Client: A lone phenylalanine stands out among the alanines and leucines of this site on repeat 2 of Stf, the side tail fibre of bacteriophage lambda. What does an antibody Fv need to bind there?

The target is: MASNSQIAFTPLGDTLLVPAAAVASTGLQAPVYAKFDGQNVGQYRVINNGLNTVFLGTGPTAAIAEANAVAPAAGVPSAAIVLVPGTVEVLRFGAGTFFSGLAAAATTVFILPGQGI

The starting Fv is: VH: QVQLVQSGAEVKKPGASVKVSCKGSGYTFYEYDIHWVRQAPGQRLEWIGEIIMVYGKPKYNQKFKGRVTLTVDISASTAYMELSSLRSEDTAVYYCARYVLFDDGGMYFDIWGQGTLVTVSS VL: DVVMTQSPLSLPVTPGEPASISCRSSQSVVAAFGKIALNWYLQKPGQSPQLLIYGGSTRFSGVPDRFSGSGSGTDFTLKISRVEAEDVGVYYCMQPLKLPFTFGQGTKVEIK

Computed backbone of the complex, before any changes:
């Protein structure tokens, strides 16, 4: 593991726009790409391009992603991934994962498949 | 001037199809989803469905699934609703409406088309 | 489906007098983060609907301050502090929370 170096993220497809508002957005599938050398898990660069925290639901179907787009509460965990404003992360999901966004007001998440970090 | 302009009134026979157009002007058309709502004479407003403009992806009221098709031509700034297998109870004014997700969390229709009367009679 | 029930369905009002319209939903219309998903529309005779109130109580741009909305959960009220001739029409409550989006039966407001 290289301590002070980062591998540049290589985009391998198109960017998906996932809107987020106070109702879980329609689950949308990122474009599926060829597997990486027997891997069943894709890498995705995830960007919260808005002013609100996004609770990102994910899953193998649109319905599951929508159901997972729930804000956690004290003592009530959620399957959502929390993205604060300005978050840029590379995360692993199954190839072709569906995404749904939940936020207090309109905001935008961009998701693109690729390889790196 | 922001507006939605719909196609003109139609008279159809039972079993036919109708396609209503809704042209947006004065704004960036694909930034807002278009919803379709109808109103039969003396009845309440009834939601038909929506089209997610950026992806051209429709969602339908299950009452109409199988008979309604929502499409969009972004280059023409026009949304379409096609209703097939028409029945007399489909006689109504059909509206398109622009759906807004506002910065305060508001969710509403801010602009409506003028309405298109579809009459189904033998 | 979320059923929206309005009362009264007909509301004759003397000009200058207040009016009050009730709307009840069969399920809560509160979205995440406490956002109220309840709108009020006015359909004037021969016209398309126009937005008056969103979020239960927020007046849409250009709507006179004689219109006010209140309520929570499943029970909502639209009030007109002094009805004017231009306020004639059918008022609908509407929920944009759960598909299919649903409207109330309408309340016909008439002046005379």
């Amino acid at each position: 593991m290289a301590s002070n170096s980062q591998i540049a993220f290589t985009p391998l497809g198109d960017t998906l726009l996932v809107p987020a508002a106070a109702v879980a957005s329609t689950g949308l599938q990122a474009p599926v790409y060829a597997k990486f050398d027997g891997q069943n898990v894709g890498q995705y660069r995830v960007i919260n391009n808005g002013l609100n925290t996004v609770f990102l639901g994910t899953g193998p179907t649109a319905a599951i992603a929508e159901a997972n787009a729930v804000a956690p509460a004290a003592g009530v965990p959620s399957a959502a991934i929390v993205l604060v404003p300005g978050t840029v992360e590379v995360l692993r999901f199954g190839a072709g994962t569906f995404f749904s966004g939940l936020a207090a007001a309109a905001t935008t998440v961009f998701i693109l498949p690729g390889q790196g970090i | 001037q922001v507006q939605l302009v719909q196609s003109g009134a139609e008279v159809k026979k039972p079993g036919a199809s109708v396609k209503v157009s809704c042209k947006g002007s004065g704004y960036t058309f694909y930034e807002y989803d278009i919803h379709w709502v109808r109103q039969a004479p003396g009845q309440r407003l009834e939601w038909i469905g929506e089209i997610i403009m950026v992806y051209g992806k429709p969602k339908y009221n299950q009452k109409f699934k199988g008979r309604v098709t929502l499409t969009v031509d972004i280059s023409a700034s026009t949304a379409y609703m096609e209703l097939s297998s028409l029945r007399s109870e489909d006689t109504a004014v059909y509206y398109c409406a622009r759906y807004v997700l506002f910065d305060d969390g508001g969710m509403y229709f801010d602009i409506w088309g003028q309405g298109t009367l579809v009459t189904v009679s033998s | 489906d979320v059923v929206m029930t309005q009362s009264p369905l007909s509301l004759p009002v003397t000009p200058g007098e207040p009016a009050s319209i009730s709307c009840r939903s069969s399920q809560s219309v509160v979205a995440a983060f406490g956002k109220i998903a309840l709108n009020w529309y006015l359909q004037k005779p021969g016209q398309s609907p126009q937005l008056l109130i969103y979020g239960g109580s927020t007046r849409f741009s250009g709507v006179p301050d004689r219109f006010s909305g209140s309520g929570s959960g499943t029970d909502f009220t639209l009030k007109i502090s002094r009805v004017e001739a231009e306020d004639v029409g059918v008022y609908y409550c509407m929920q944009p929370l759960k598909l299919p989006f649903t409207f109330g039966q309408g309340t016909k407001v008439e002046i005379k």

Consultant: Every structure and binding outcome here is computed, by modelling the complex and assessing its interface, and none is measured. Numbering is sequential along each chain, and antibody residues are marked VH or VL. Each round modifies the template, meaning the best design so far.

Client: The first round puts isoleucine in place of VH Met53, glutamate in place of VH Gly105 and tyrosine in place of VH Met107. VH Met53 has no stable contact, VH Gly105 grazes target Ala104 and Ala105, and VH Met107 rests on target Val23. Does the set help or hurt?

Consultant: It hurts predicted binding, so the template stays. The variant cannot be placed reliably on the target. Larger side chains may crowd CDR-H3, but no single substitution can be blamed.

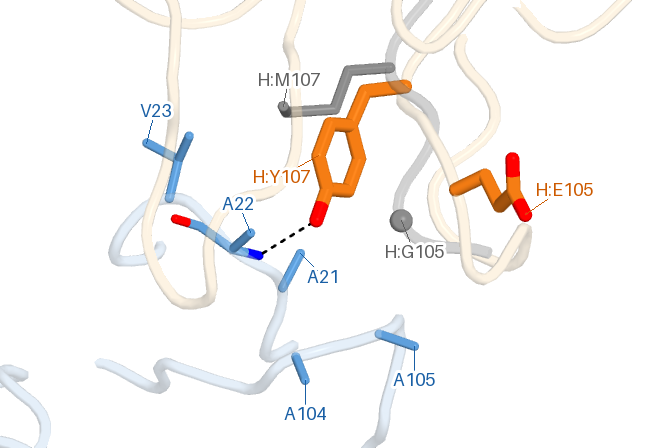
Tyrosine in place of VH Met107 and glutamate in place of VH Gly105 near target Val23, Ala104 and Ala105, with old side chains gray, new ones orange and target residues blue. Only one of the repeated predictions is pictured each time, with dashes for its possible hydrogen bonds; some don't hold up in repeat predictions, and the text doesn't count them.

Client: Next is leucine in place of VL Val29, which has no consistent target contact. What's the effect on binding?

Consultant: Positive, as predicted, and this becomes the template. Leucine makes no lasting contact either, so contacts don't explain the gain. It might help settle CDR-L1, whose VL Phe33 meets that lone phenylalanine, target Phe55.

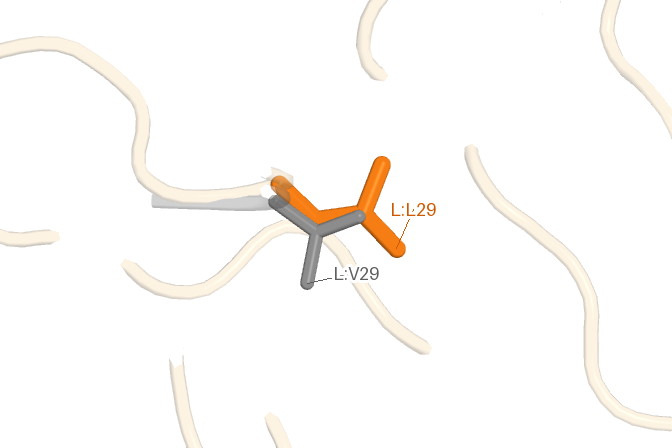
Leucine in place of VL Val29, with no target residue near enough to draw.

Client: Claim: leucine in place of VH Met107, the residue against target Val23, makes a better binder than the template. Agree or disagree?

Consultant: Disagree; it is predicted to bind far worse and is dropped. No dependable complex emerges. Both residues are hydrophobic, so perhaps branched leucine fits less readily than flexible, unbranched methionine.

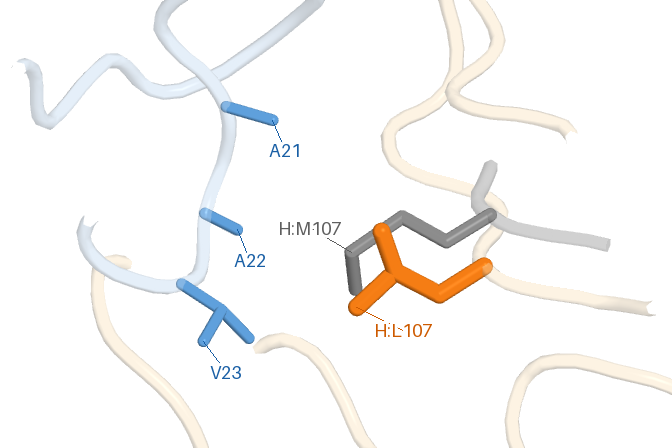
Leucine in place of VH Met107, beside target Ala21, Ala22 and Val23.

Client: At that same contact with target Val23, does glutamine in place of VH Met107 help or hurt?

Consultant: It hurts badly in the prediction, so methionine stays. The binding geometry is too uncertain to read. Glutamine has similar reach, but in this template its polar amide may be a poor partner for valine.

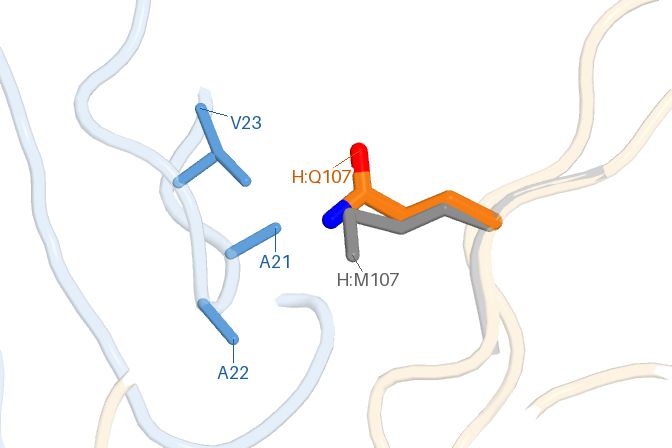
Glutamine in place of VH Met107, laid onto the template's pose beside target Ala21, Ala22 and Val23.

Client: Now take isoleucine in place of both VH Leu101 and VH Phe102, with arginine in place of VH Gly105. The leucine lies against target Ala21, the phenylalanine shares a backbone hydrogen bond with target Ala106, and the glycine skims target Ala104 and Ala105. What's the effect?

Consultant: Strongly negative for modelled binding, and none is kept. Without a trustworthy pose, I can't describe new contacts or divide the loss among these CDR-H3 substitutions.

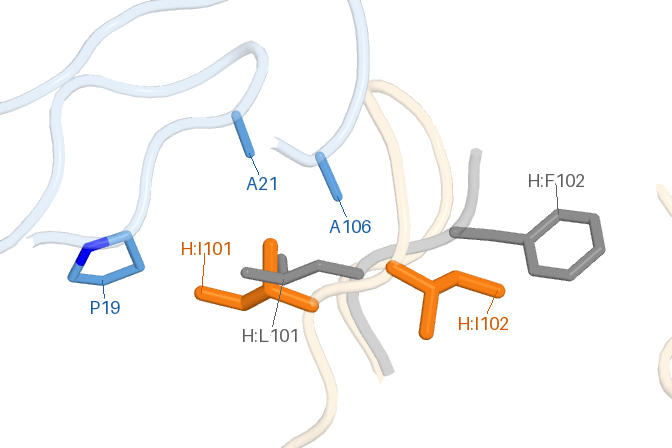
Isoleucine in place of VH Leu101 and VH Phe102, near target Pro19, Ala21 and Ala106.

Client: Claim: serine in place of VH Phe102, whose backbone bonds to target Ala106, improves on the template. Agree or disagree?

Consultant: Agree; it is predicted to bind far better and becomes the template. Serine keeps the same backbone bond, so the contacts leave the gain unexplained. That bond needs no aromatic ring, and a small polar side chain may be easier to accommodate there.

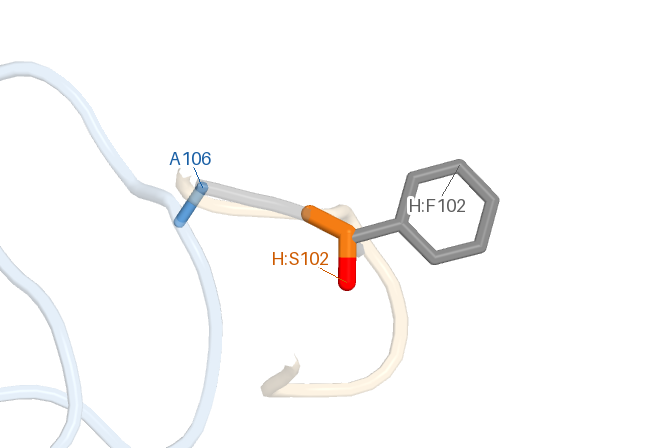
Serine in place of VH Phe102, beside target Ala106.

Client: VL Lys35 leans on target Ala22 and Ala104. Does tyrosine in its place help or hurt?

Consultant: It hurts computed binding, so lysine remains. Tyrosine holds target Ala22 but loses Ala104. Lysine's flexible hydrocarbon stretch probably spans the two alanines better than a rigid ring.

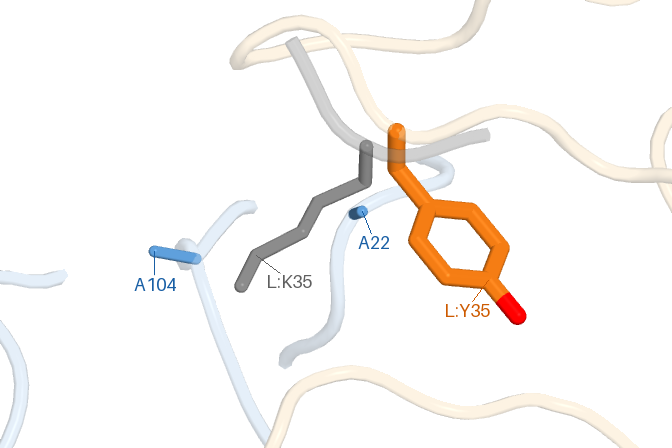
Tyrosine in place of VL Lys35, near target Ala22 and Ala104.

Client: This round has threonine in place of VH Met53, leucine in place of VH Val54 and methionine in place of VL Ala37. None of the old residues consistently touches the target. The effect?

Consultant: Positive, by prediction, and all three enter the template. VH Leu54 now sits against target Leu17, VL Met37 brushes target Ala22 and Val23, and VH Thr53 has no stable contact. The backbone bond between VL Ala32 and target Ala22 disappears. Added hydrophobic contact plausibly outweighs that loss, though no substitution can take the credit alone.

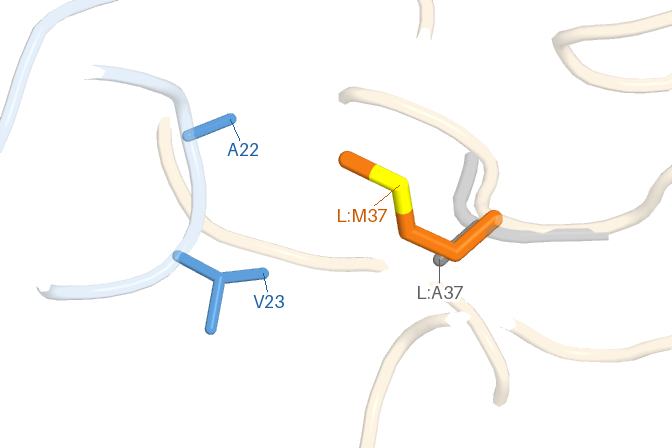
Methionine in place of VL Ala37, near target Ala22 and Val23.

Client: Claim: aspartate in place of VH Ser102, the backbone partner of target Ala106, gives a better binder. Agree or disagree?

Consultant: Disagree; expected binding is about equal, and serine stays. Aspartate preserves the bond, which fits the idea that this position works through its backbone and accepts small polar side chains.

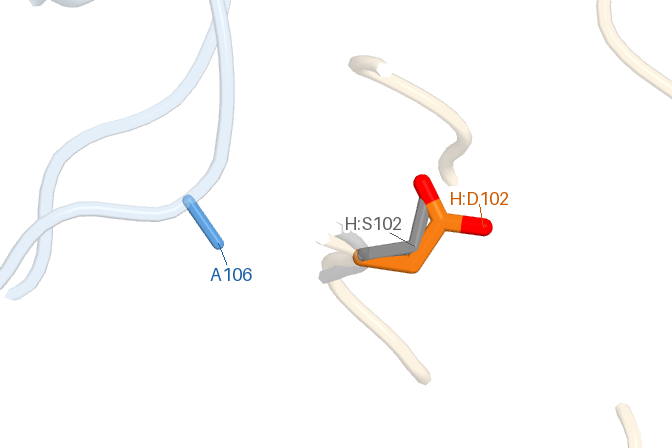
Aspartate in place of VH Ser102, beside target Ala106.

Client: Consider leucine in place of VH Ile52, glutamine in place of VH Met107 and alanine in place of VL Gly56. The isoleucine touches target Thr26, the methionine touches target Val23, and the glycine has no regular partner. Does this help or hurt?

Consultant: Neither; predicted binding is about the same, and the template stands. VH Leu52 still meets target Thr26, VH Gln107 lightly touches target Ala21, Ala22 and Val23, and VL Ala56 gains no firm contact. Glutamine's earlier penalty therefore seems to depend on context. Either its companions or the intervening template changes could be cushioning it.

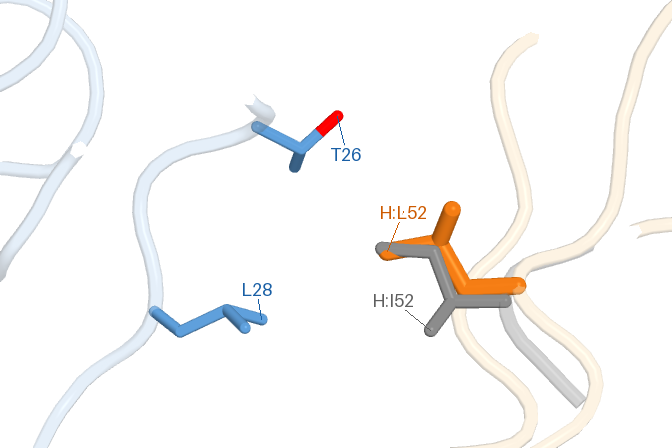
Leucine in place of VH Ile52, near target Thr26 and Leu28.

Client: What's the effect of proline in place of VH Gly105, which only just reaches target Ala104 and Ala105?

Consultant: Negative, with a large predicted loss, so glycine stays. Proline presses on target Ala105, and VH Met107 gains contact with target Ala21 and Ala22, but VH Ser102 loses its bond to target Ala106. Proline's constrained backbone may bend the loop out of its preferred shape.

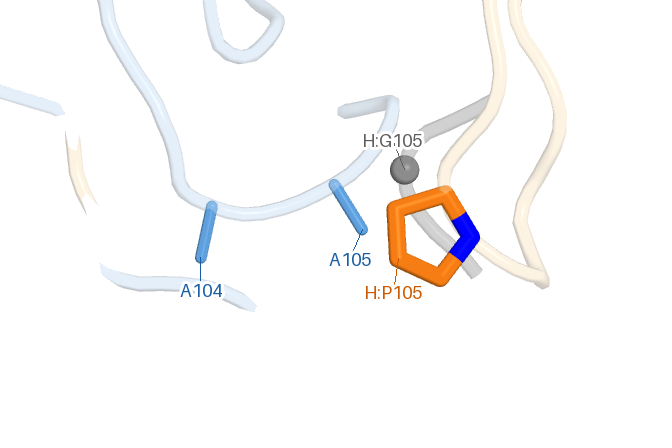
Proline in place of VH Gly105, beside target Ala104 and Ala105.

Client: Take leucine in place of VH Tyr55, glutamine in place of VH Lys57 and leucine in place of VH Gly105. On the target, the tyrosine covers Leu16 and Leu28 and hydrogen-bonds to the Leu17 backbone, the lysine touches Thr26 and bonds to the Gly27 backbone, and the glycine grazes Ala104 and Ala105. Claim: this beats the template. Agree or disagree?

Consultant: Disagree; it is predicted to bind far worse and is set aside. No credible bound arrangement appears. Lost CDR-H2 hydrogen bonds could matter, but replacing the glycine might be enough by itself.

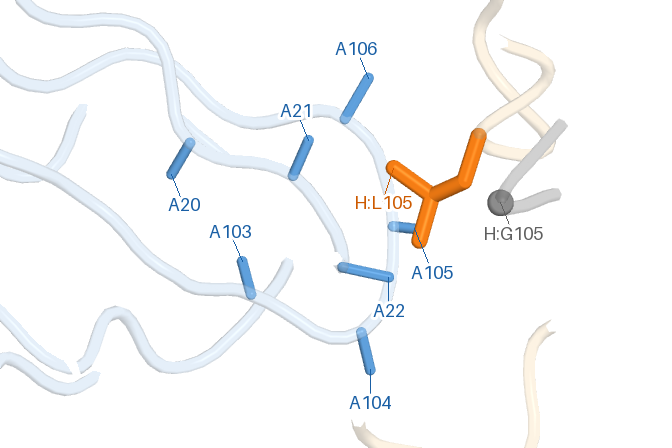
Leucine in place of VH Gly105, near target Ala20 to Ala22 and Ala103 to Ala106.

Client: Another round puts tyrosine in place of VH Leu101, arginine in place of VH Ser102 and isoleucine in place of VL Leu97. The old residues respectively touch target Ala21, bond to target Ala106 and skim target Val23. Help or hurt?

Consultant: They hurt modelled binding and aren't carried forward. Each new residue keeps its predecessor's contact, and VH Met107 adds target Ala21 and Ala22, so contacts don't account for the decline. Extra bulk in CDR-H3 is one possibility.

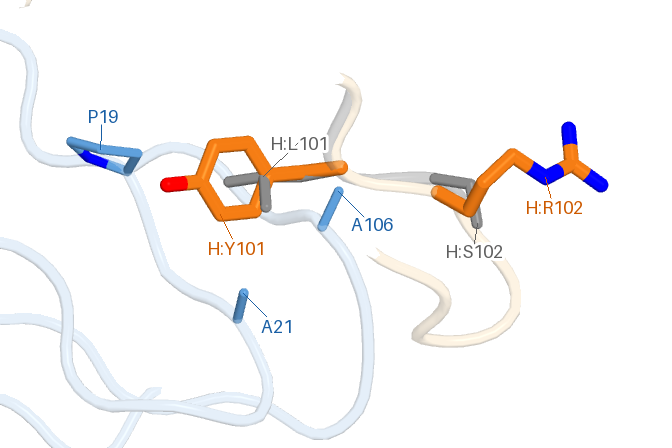
Tyrosine in place of VH Leu101 and arginine in place of VH Ser102, near target Pro19, Ala21 and Ala106.

Client: And asparagine in place of VH Gly105, with its light touch on target Ala104 and Ala105? What's the effect on binding?

Consultant: Sharply negative in the prediction, leaving the template unchanged. Asparagine contacts target Ala21, Ala22 and Ala105 and hydrogen-bonds to the backbones of target Ala22, Ala103 and Ala104. VL Ala32 also regains its bond to target Ala22. However, VH Ser102 loses its bond to target Ala106, and VL Lys35 leaves target Ala104. As with proline, the new contacts seem to cost a more valuable loop arrangement.

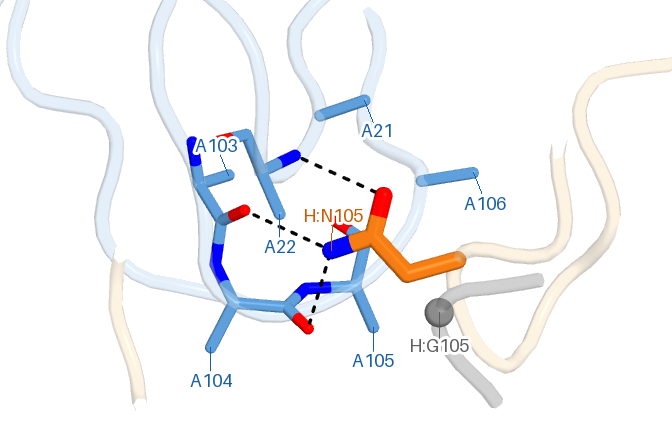
Asparagine in place of VH Gly105, near target Ala21, Ala22 and Ala103 to Ala106.

Client: Which design ranks highest overall?

Consultant: The one carrying VH Thr53, Leu54 and Ser102 with VL Leu29 and Met37. It is predicted to bind far better than the start, with moderate confidence in its interface.

Its sequence is: VH: QVQLVQSGAEVKKPGASVKVSCKGSGYTFYEYDIHWVRQAPGQRLEWIGEIITLYGKPKYNQKFKGRVTLTVDISASTAYMELSSLRSEDTAVYYCARYVLSDDGGMYFDIWGQGTLVTVSS VL: DVVMTQSPLSLPVTPGEPASISCRSSQSLVAAFGKIMLNWYLQKPGQSPQLLIYGGSTRFSGVPDRFSGSGSGTDFTLKISRVEAEDVGVYYCMQPLKLPFTFGQGTKVEIK

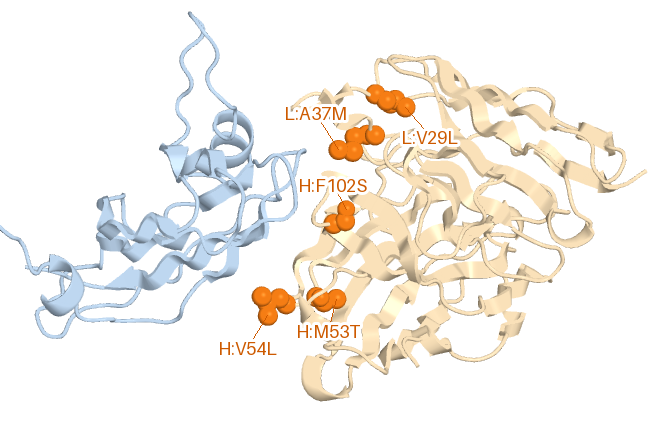
The whole final complex, with the target pale blue, the binder pale orange and side chains that differ from the start as orange spheres.

Client: So what does this target want from a binder?

Consultant: The predictions favor hydrophobic contact supported by hydrogen bonds to the target's backbone. VL Phe33 lays an aromatic ring against target Phe55, Leu102 and nearby alanines, while flexible VL Lys35 spans target Ala22 and Ala104. VH Leu54 and Tyr55 cover target Leu16, Leu17 and Leu28. VH Ile52, Lys57 and Lys59 surround target Thr26, with VH Lys59 also forming a salt bridge to target Glu66. Of these, only VL Lys35 is varied alone.

In CDR-H3, they favor keeping leucine at VH 101, a small polar residue at VH 102 with its backbone bonded to target Ala106, glycine at VH 105, and methionine as the safest choice at VH 107. Away from the contacts, leucine is preferred to valine at VL 29. They argue against tyrosine at VL 35, bulk at VH 102 and replacing VH Gly105, even when the replacement makes more contacts.